Point replacements in an 80-residue minibinder against the RNI-like protein from Glomeraceae

Target, RNI-like protein from Glomeraceae: MKIICEKQKSLFGTKPFYYLNVTHLEIPRYWQLSDKKIKHITHLFPNIIHLNLNDSMGFSDKTLNRIAESYPNLKYLNLGFNYRRVDDTGLITDKGLYAIANSCYKLEYLDISFRIEFSEESICNIIHSCLKLQALHIQGCRITYKTIRETRLYLKLKYFGITRGWDRSNYS
Starting binder: SEDEEWKDVAAFARELMQPYLKSLYDKGTYTQAEADAISADIDSLYAQAQAVLANNRLSSAEKKGQVLELLQEMLARVEQ

Predicted starting complex, target first:
């Protein structure tokens, strides 16, 4: 777990006071990260630009919608896993990813690796909407050659994670 | 209710800050004496947030504002 914040000094009358503005939050491997807990995060930390939930679970499309609503300036989003998984919950769907694409268009980094919930169509919508992407990790996602072609047409990635032999350490 | 929601938010803030403090101690950011003092400060600020939420003389808006200030102080103690 990692937190990065900027001290904000606010003057009201003659009294200075500090306001901590959390911009980076990392909560990896949190097994019971419910939609309610994500709602609390948005109340505590309204100005996040870097959100890493790698290997975390328990949330639904409600969380993706809330991220889209709360963090339109998001630059970094990791919702991916480091391992193959089966999802039969139906909690996360293309609707959540469309919400991210439509609101978080400043994204520079997206990891949805092993998120088999997402269709190729929703992944391509990210590619068309998030034109500032420098890193896209979609290892284990349901894609075809179409995704590779669309990526080359619309994006100039520094890092493109699409196969098991291409882990994040090779791209830094 | 709104007061119950902020009780849950305060509890979750404590649930985040104690493991975060432990991670900073494990990395060598704090001595054990410093980490113990900060841990006690987290629990004290949490108890103060619960007292604010139980204060019948405060409106829900006043409770929210004071709880947020206490939770900001909780983060400040961990980030000192």
């Amino acid at each position: 777990m990692k937190i990065i914040c900027e001290k904000q000094k606010s003057l009201f009358g003659t009294k200075p006071f500090y306001y901590l503005n959390v911009t980076h939050l990392e909560i990896p491997r949190y097994w019971q990260l419910s939609d309610k807990k994500i709602k609390h995060i948005t109340h505590l930390f309204p100005n996040i630009i870097h959100l890493n939930l790698n290997d975390s679970m328990g949330f639904s499309d409600k969380t993706l919608n809330r991220i889209a609503e709360s963090y339109p300036n998001l630059k970094y989003l990791n919702l991916g896993f480091n391992y193959r998984r089966v999802d039969d919950t139906g909690l996360i769907t293309d609707k959540g990813l469309y919400a991210i694409a439509n609101s978080c268009y400043k994204l520079e980094y997206l990891d949805i690796s092993f998120r088999i919930e997402f269709s190729e169509e929703s992944i391509c919508n990210i590619i068309h909407s998030c034109l500032k992407l420098q890193a896209l990790h979609i290892q284990g996602c349901r894609i075809t050659y179409k995704t590779i072609r669309e990526t080359r047409l619309y994006l100039k990635l520094k890092y493109f994670g699409i196969t098991r032999g291409w882990d994040r350490s090779n791209y830094s | 209710s709104e007061d119950e929601e902020w009780k849950d938010v305060a509890a979750f803030a404590r649930e985040l800050m104690q493991p975060y403090l432990k991670s900073l101690y494990d990395k060598g950011t704090y001595t054990q004496a410093e980490a113990d003092a900060i841990s006690a400060d987290i629990d004290s600020l949490y108890a103060q947030a619960q007292a604010v939420l139980a204060n019948n003389r405060l409106s829900s808006a006043e409770k929210k504002g004071q709880v947020l200030e206490l939770l900001q102080e909780m983060l400040a103690r961990v980030e000192q």

Everything below is computed, the structures and the verdicts alike: a structure prediction model scored each interface, and nothing was measured at the bench.

1. The first candidate carried Gln72→Met. Gln72 sat on the binder's third helix, where its side chain hydrogen-bonded to the backbone of the target's Leu20. The Gln72→Met candidate was predicted to bind worse than the parent sequence, which therefore stayed as it was. Met72 only grazed the target's Leu20 and Leu44. The likely reason is that methionine's side chain cannot replace glutamine's hydrogen bond to the backbone.

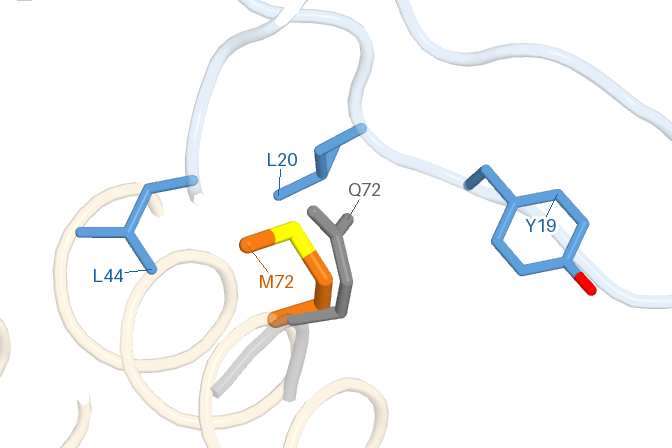
Close-up of Gln72→Met, with the old side chain in gray, the new one in orange and the target's Tyr19, Leu20 and Leu44 in blue. Dashes in these pictures mark polar contacts in a single prediction; a bond that most other predictions lack is treated as absent in the text.

2. Next came Leu16→Arg, on the binder's first helix. Leu16 had packed against the target's Met1. Put simply, Leu16→Arg was predicted to make this binder stick to the target much less tightly, and the parent sequence was kept. The model settled on no reliable arrangement of the complex, so there were no new contacts to read. Presumably a charged side chain was a poor substitute for a greasy one beside methionine.

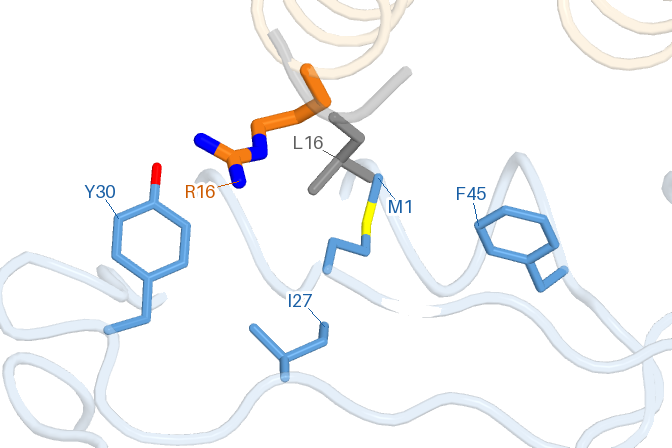
Close-up of Leu16→Arg with the target's Met1, Ile27, Tyr30 and Phe45.

3. Val9→Tyr also changed the first helix. Val9 was a compact hydrophobic residue resting on the target's His40 and Leu44. Binding after Val9→Tyr was predicted to be far worse than that of the parent sequence, so valine stayed. Again the model gave no dependable pose. Tyrosine is much bulkier than valine, and a lack of room is a plausible explanation, though without a trusted structure it remains a guess.

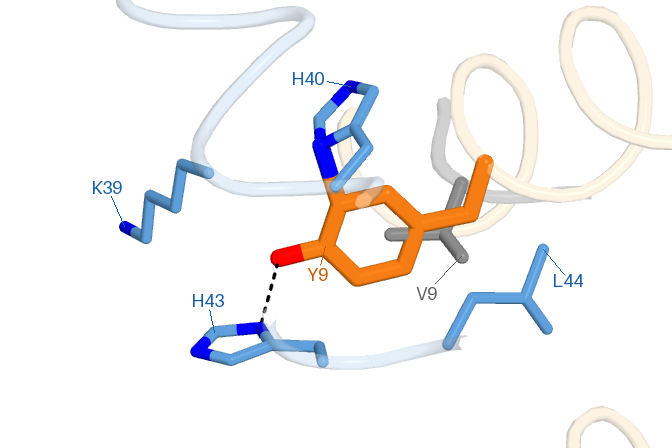
Close-up of Val9→Tyr with the target's Lys39, His40, His43 and Leu44.

4. Ala76→Arg moved to the third helix. Ala76 was small and made only slight contact with the target's Leu20. The Ala76→Arg candidate was predicted to bind better, and it became the new parent sequence. Arg76 hydrogen-bonded through its side chain to the backbone of the target's Tyr18 and also lay against Leu20, while the binder's Leu75 picked up the target's Cys5. The gain probably came from a longer, polar side chain reaching a backbone that alanine could not.

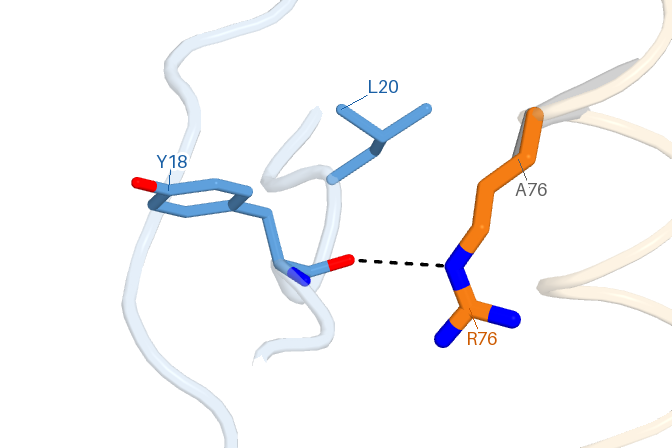
Close-up of Ala76→Arg with the target's Tyr18 and Leu20.

5. Gln72→Met was then tried again, now with Arg76 in place. In this parent sequence Gln72 packed on the target's Tyr19 as well as hydrogen-bonding to the backbone of Leu20. Put simply, Gln72→Met was again predicted to make this binder stick less tightly, and glutamine was kept. Met72 made only glancing contact with the target's Leu44 and Phe45. The binder's Leu71 gained Leu44, but its Tyr20 lost Met1. As before, the missing hydrogen bond is the likeliest cause.

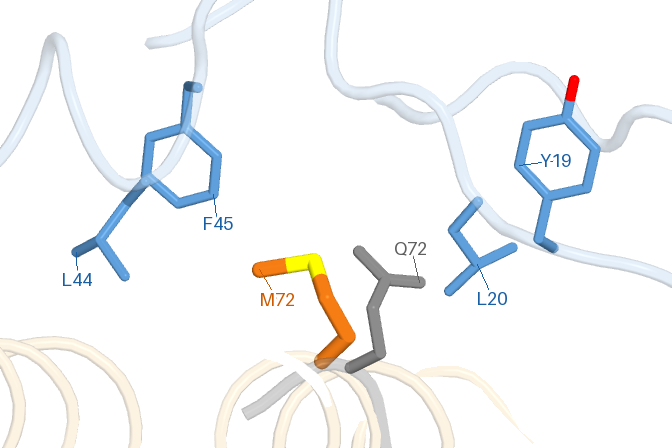
Close-up of Gln72→Met in the Arg76 background, with the target's Tyr19, Leu20, Leu44 and Phe45.

6. Arg76→Phe tested the newly placed arginine, which was hydrogen-bonded to the backbone of the target's Tyr18 and packed on Leu20. Binding after Arg76→Phe was predicted to be worse than that of the parent sequence, so Arg76 remained. Phe76 actually touched more of the strand, lying against the target's Tyr18, Tyr19 and Leu20. It could not make the side-chain hydrogen bond, though, and that loss seems to have outweighed the extra hydrophobic contact.

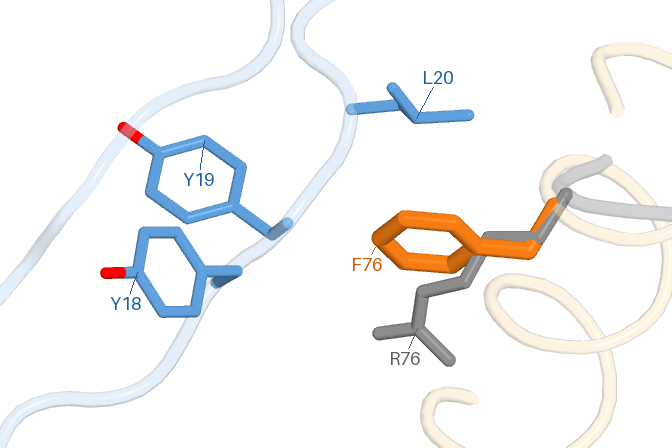
Close-up of Arg76→Phe with the target's Tyr18, Tyr19 and Leu20.

7. Gln72→Arg put a long, charged side chain where Gln72 had packed on the target's Tyr19 and hydrogen-bonded to the backbone of Leu20. The Gln72→Arg candidate was predicted to bind far worse, and the parent sequence was unchanged. Arg72 held no lasting contact with the target, and the neighboring Arg76 lost its hydrogen bond to the backbone of Tyr18. Two arginines so close together may have repelled each other.

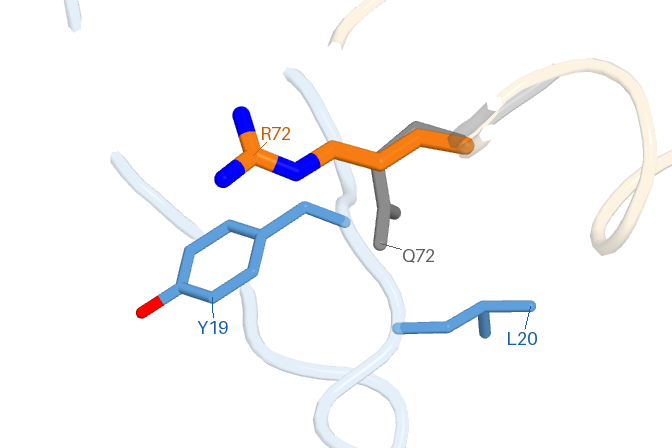
Close-up of Gln72→Arg with the target's Tyr19 and Leu20.

8. Gln72→Tyr tried an aromatic side chain in place of the same glutamine and its contacts with the target's Tyr19 and Leu20. Put simply, Gln72→Tyr was predicted to make this binder stick much less tightly, so Gln72 stayed. Tyr72 still packed on the target's Tyr19, but its hydrogen bond went to the backbone of Leu44 instead of Leu20. Leu71 gained Leu44, while Leu75 lost Cys5 and Glu79 lost Leu20. The larger ring probably disturbed its neighbors on the helix.

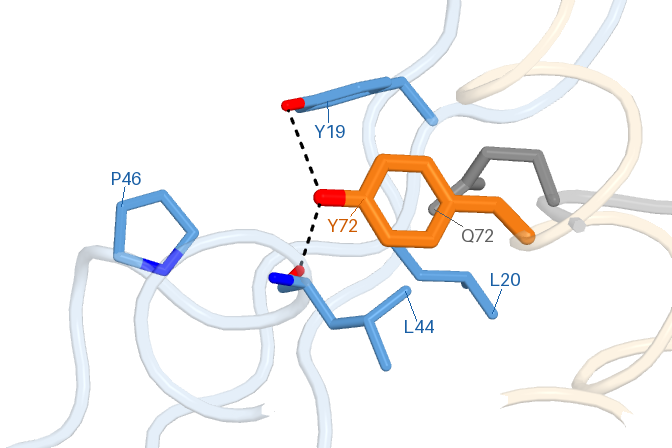
Close-up of Gln72→Tyr with the target's Tyr19, Leu20, Leu44 and Pro46.

9. Phe12→Met returned to the first helix, where Phe12 lay across the target's Lys37, His40 and Ile41. Binding after Phe12→Met was predicted to be worse than that of the parent sequence, and phenylalanine was kept. Met12 touched the same three residues. Elsewhere, Asp8 gained His40, Pro19 gained Met1, and the backbone of Leu71 hydrogen-bonded to Tyr19. Against that, Tyr20 lost Met1, and Gln72 lost both Tyr19 and its hydrogen bond to Leu20. Losing the flat aromatic ring may have been part of it, but the contacts do not settle the matter.

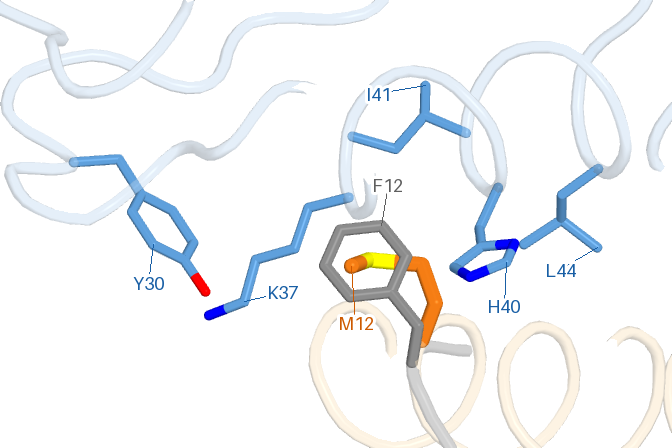
Close-up of Phe12→Met with the target's Tyr30, Lys37, His40, Ile41 and Leu44.

10. Glu15→Met removed a negative charge from the first helix. Glu15 had formed a salt bridge with the target's Lys37 and a hydrogen bond to Tyr30. The Glu15→Met candidate was predicted to bind far worse, so the parent sequence stood. No trustworthy pose came out of the model. Methionine offers neither charge nor hydrogen bonding to a lysine and a tyrosine, which probably explains the drop.

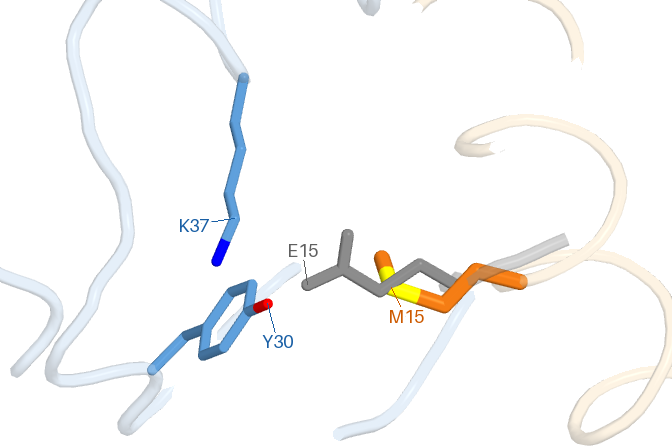
Close-up of Glu15→Met with the target's Tyr30 and Lys37.

11. Leu16→Phe revisited position 16, where leucine now packed on the target's Met1 and Phe45. Put simply, Leu16→Phe was predicted to make this binder stick to the target about as well as before, and the parent sequence was retained. Phe16 covered more, adding the target's Ile3 and Leu25, and both Phe12 and Leu71 gained Leu44. Tyr20, however, lost its hydrogen bond to the backbone of Ile3, which may have cancelled the benefit.

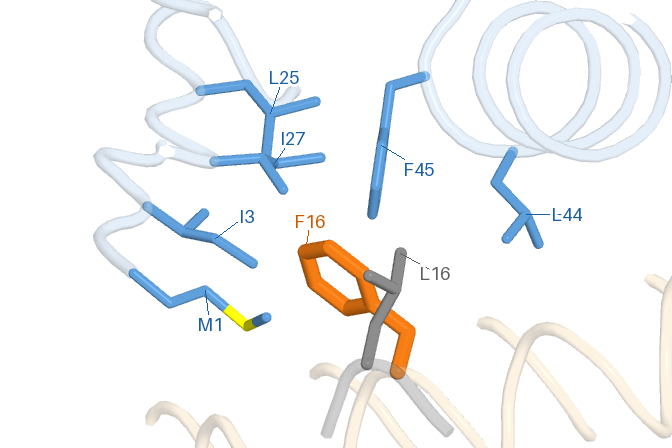
Close-up of Leu16→Phe with the target's Met1, Ile3, Leu25, Ile27, Leu44 and Phe45.

12. Glu15→Tyr offered a polar aromatic in place of the glutamate that paired with the target's Lys37 and hydrogen-bonded to Tyr30. Binding after Glu15→Tyr was predicted to be far worse than that of the parent sequence, so Glu15 was kept. Once more there was no reliable pose to inspect. Tyrosine can hydrogen-bond but is normally uncharged, so the lost negative charge near lysine is the likely culprit.

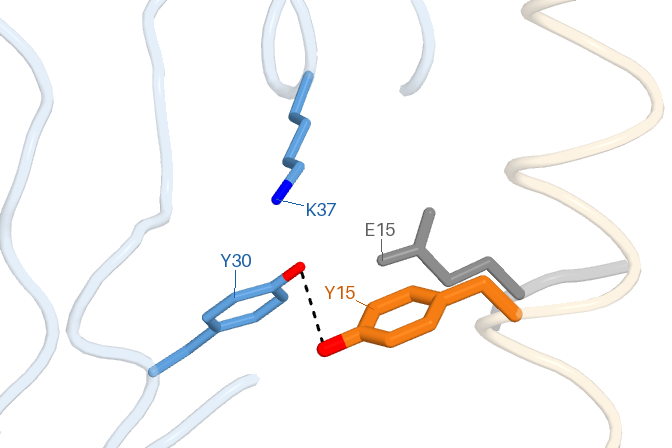
Close-up of Glu15→Tyr with the target's Tyr30 and Lys37.

13. Ala13→Phe enlarged a small residue on the first helix that had packed on the target's Leu44. The Ala13→Phe candidate was predicted to bind worse, and alanine remained. Phe13 kept Leu44 and added Phe45, so the listed contacts alone do not account for the decline. The bulk of the new ring may have cost more than its added contact returned.

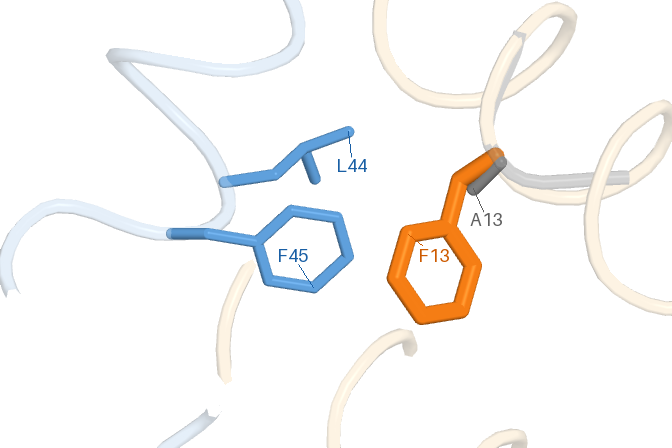
Close-up of Ala13→Phe with the target's Leu44 and Phe45.

14. Pro19→Arg altered a first-helix position where proline had no lasting contact with the target. Put simply, Pro19→Arg was predicted to make this binder stick much more tightly, and it became the new parent sequence. Arg19 packed on the target's Tyr30, and the binder's Ser23 came to rest on Met1. A long, positively charged side chain can sit favorably on an aromatic ring, though these few contacts hardly explain so large a gain.

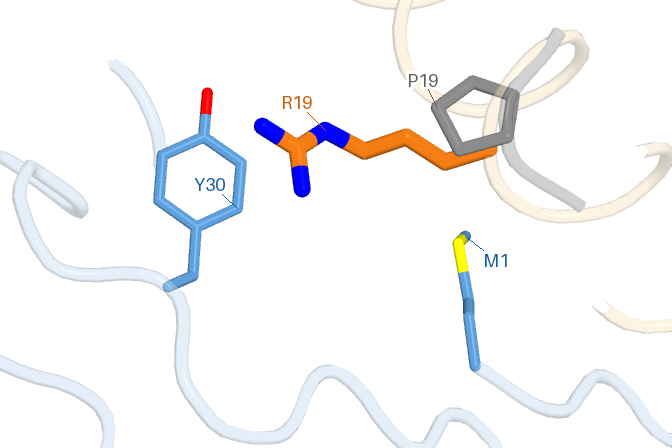
Close-up of Pro19→Arg with the target's Met1 and Tyr30.

15. Glu79→Gln swapped charge for a neutral amide on the third helix, where Glu79 had packed on the target's Leu20. Binding after Glu79→Gln was predicted to be on par with that of the parent sequence, which was left alone. Gln79 hydrogen-bonded to the backbone of the target's Ile3 rather than packing on Leu20. One contact seems to have been traded for another of similar worth.

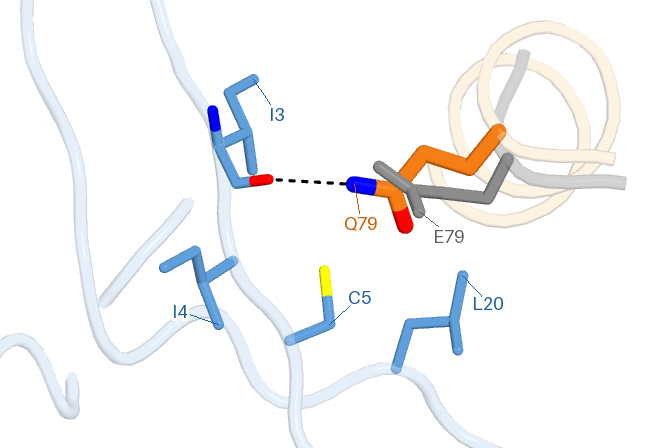
Close-up of Glu79→Gln with the target's Ile3, Ile4, Cys5 and Leu20.

16. Leu71→Ala trimmed a third-helix side chain that had packed on the target's Leu44. The Leu71→Ala candidate was predicted to bind better, and it became the new parent sequence. Ala71 scarcely met Leu44, but the binder's Leu68 now packed there instead. The smaller residue may have made room for that exchange.

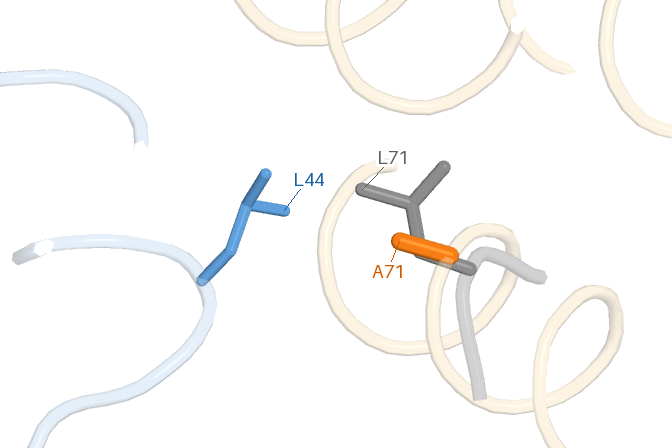
Close-up of Leu71→Ala with the target's Leu44.

17. Glu5→Arg reversed the charge of a first-helix residue that formed a salt bridge with the target's Lys39. Put simply, Glu5→Arg was predicted to leave this binder sticking to the target about as well as before, and Glu5 was kept. Arg5 placed a positive charge near Lys39, which would normally be unfavorable. The contacts do not show what made up for it.

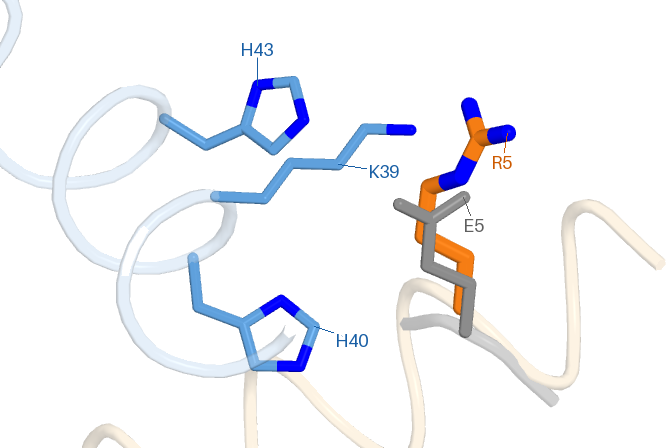
Close-up of Glu5→Arg with the target's Lys39, His40 and His43.

The best design overall was the parent sequence left after Leu71→Ala, carrying Ala76→Arg, Pro19→Arg and Leu71→Ala. It was predicted to bind far better than the starting binder.

Final binder: SEDEEWKDVAAFARELMQRYLKSLYDKGTYTQAEADAISADIDSLYAQAQAVLANNRLSSAEKKGQVLELAQEMLRRVEQ

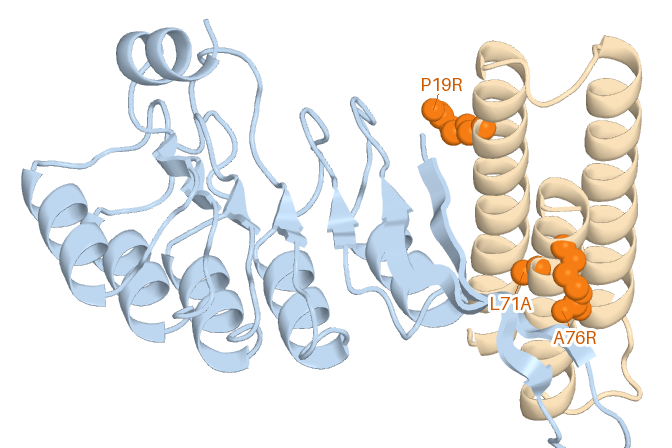
The whole final complex, with the target in pale blue, the binder in pale orange and the side chains that differ from the start as orange spheres.

What this target wants, as far as the predictions go, is a first helix that combines hydrophobic packing with well-placed charge. They favor Phe12 over methionine against Lys37, His40 and Ile41, and a hydrophobic residue at 16 near Met1 and Phe45, where leucine and phenylalanine scored alike and arginine fared far worse. Positions 9 and 13 favor the small valine and alanine over large aromatics near Leu44. Position 15 favors glutamate beside Lys37 and Tyr30, and position 19 favors arginine over proline at Tyr30.

On the third helix, the predictions favor side chains that hydrogen-bond to the exposed backbone of the target's strand: Gln72 to Leu20 and Arg76 to Tyr18. Methionine, arginine and tyrosine all did worse at 72, and phenylalanine did worse than arginine at 76. Alanine is favored at 71, with Leu68 covering Leu44. Positions 5 and 79 looked tolerant of the single replacement tried at each. The main things to avoid are bulk at 9 and 13, loss of the charge at 15, and giving up those backbone hydrogen bonds for extra greasy contact.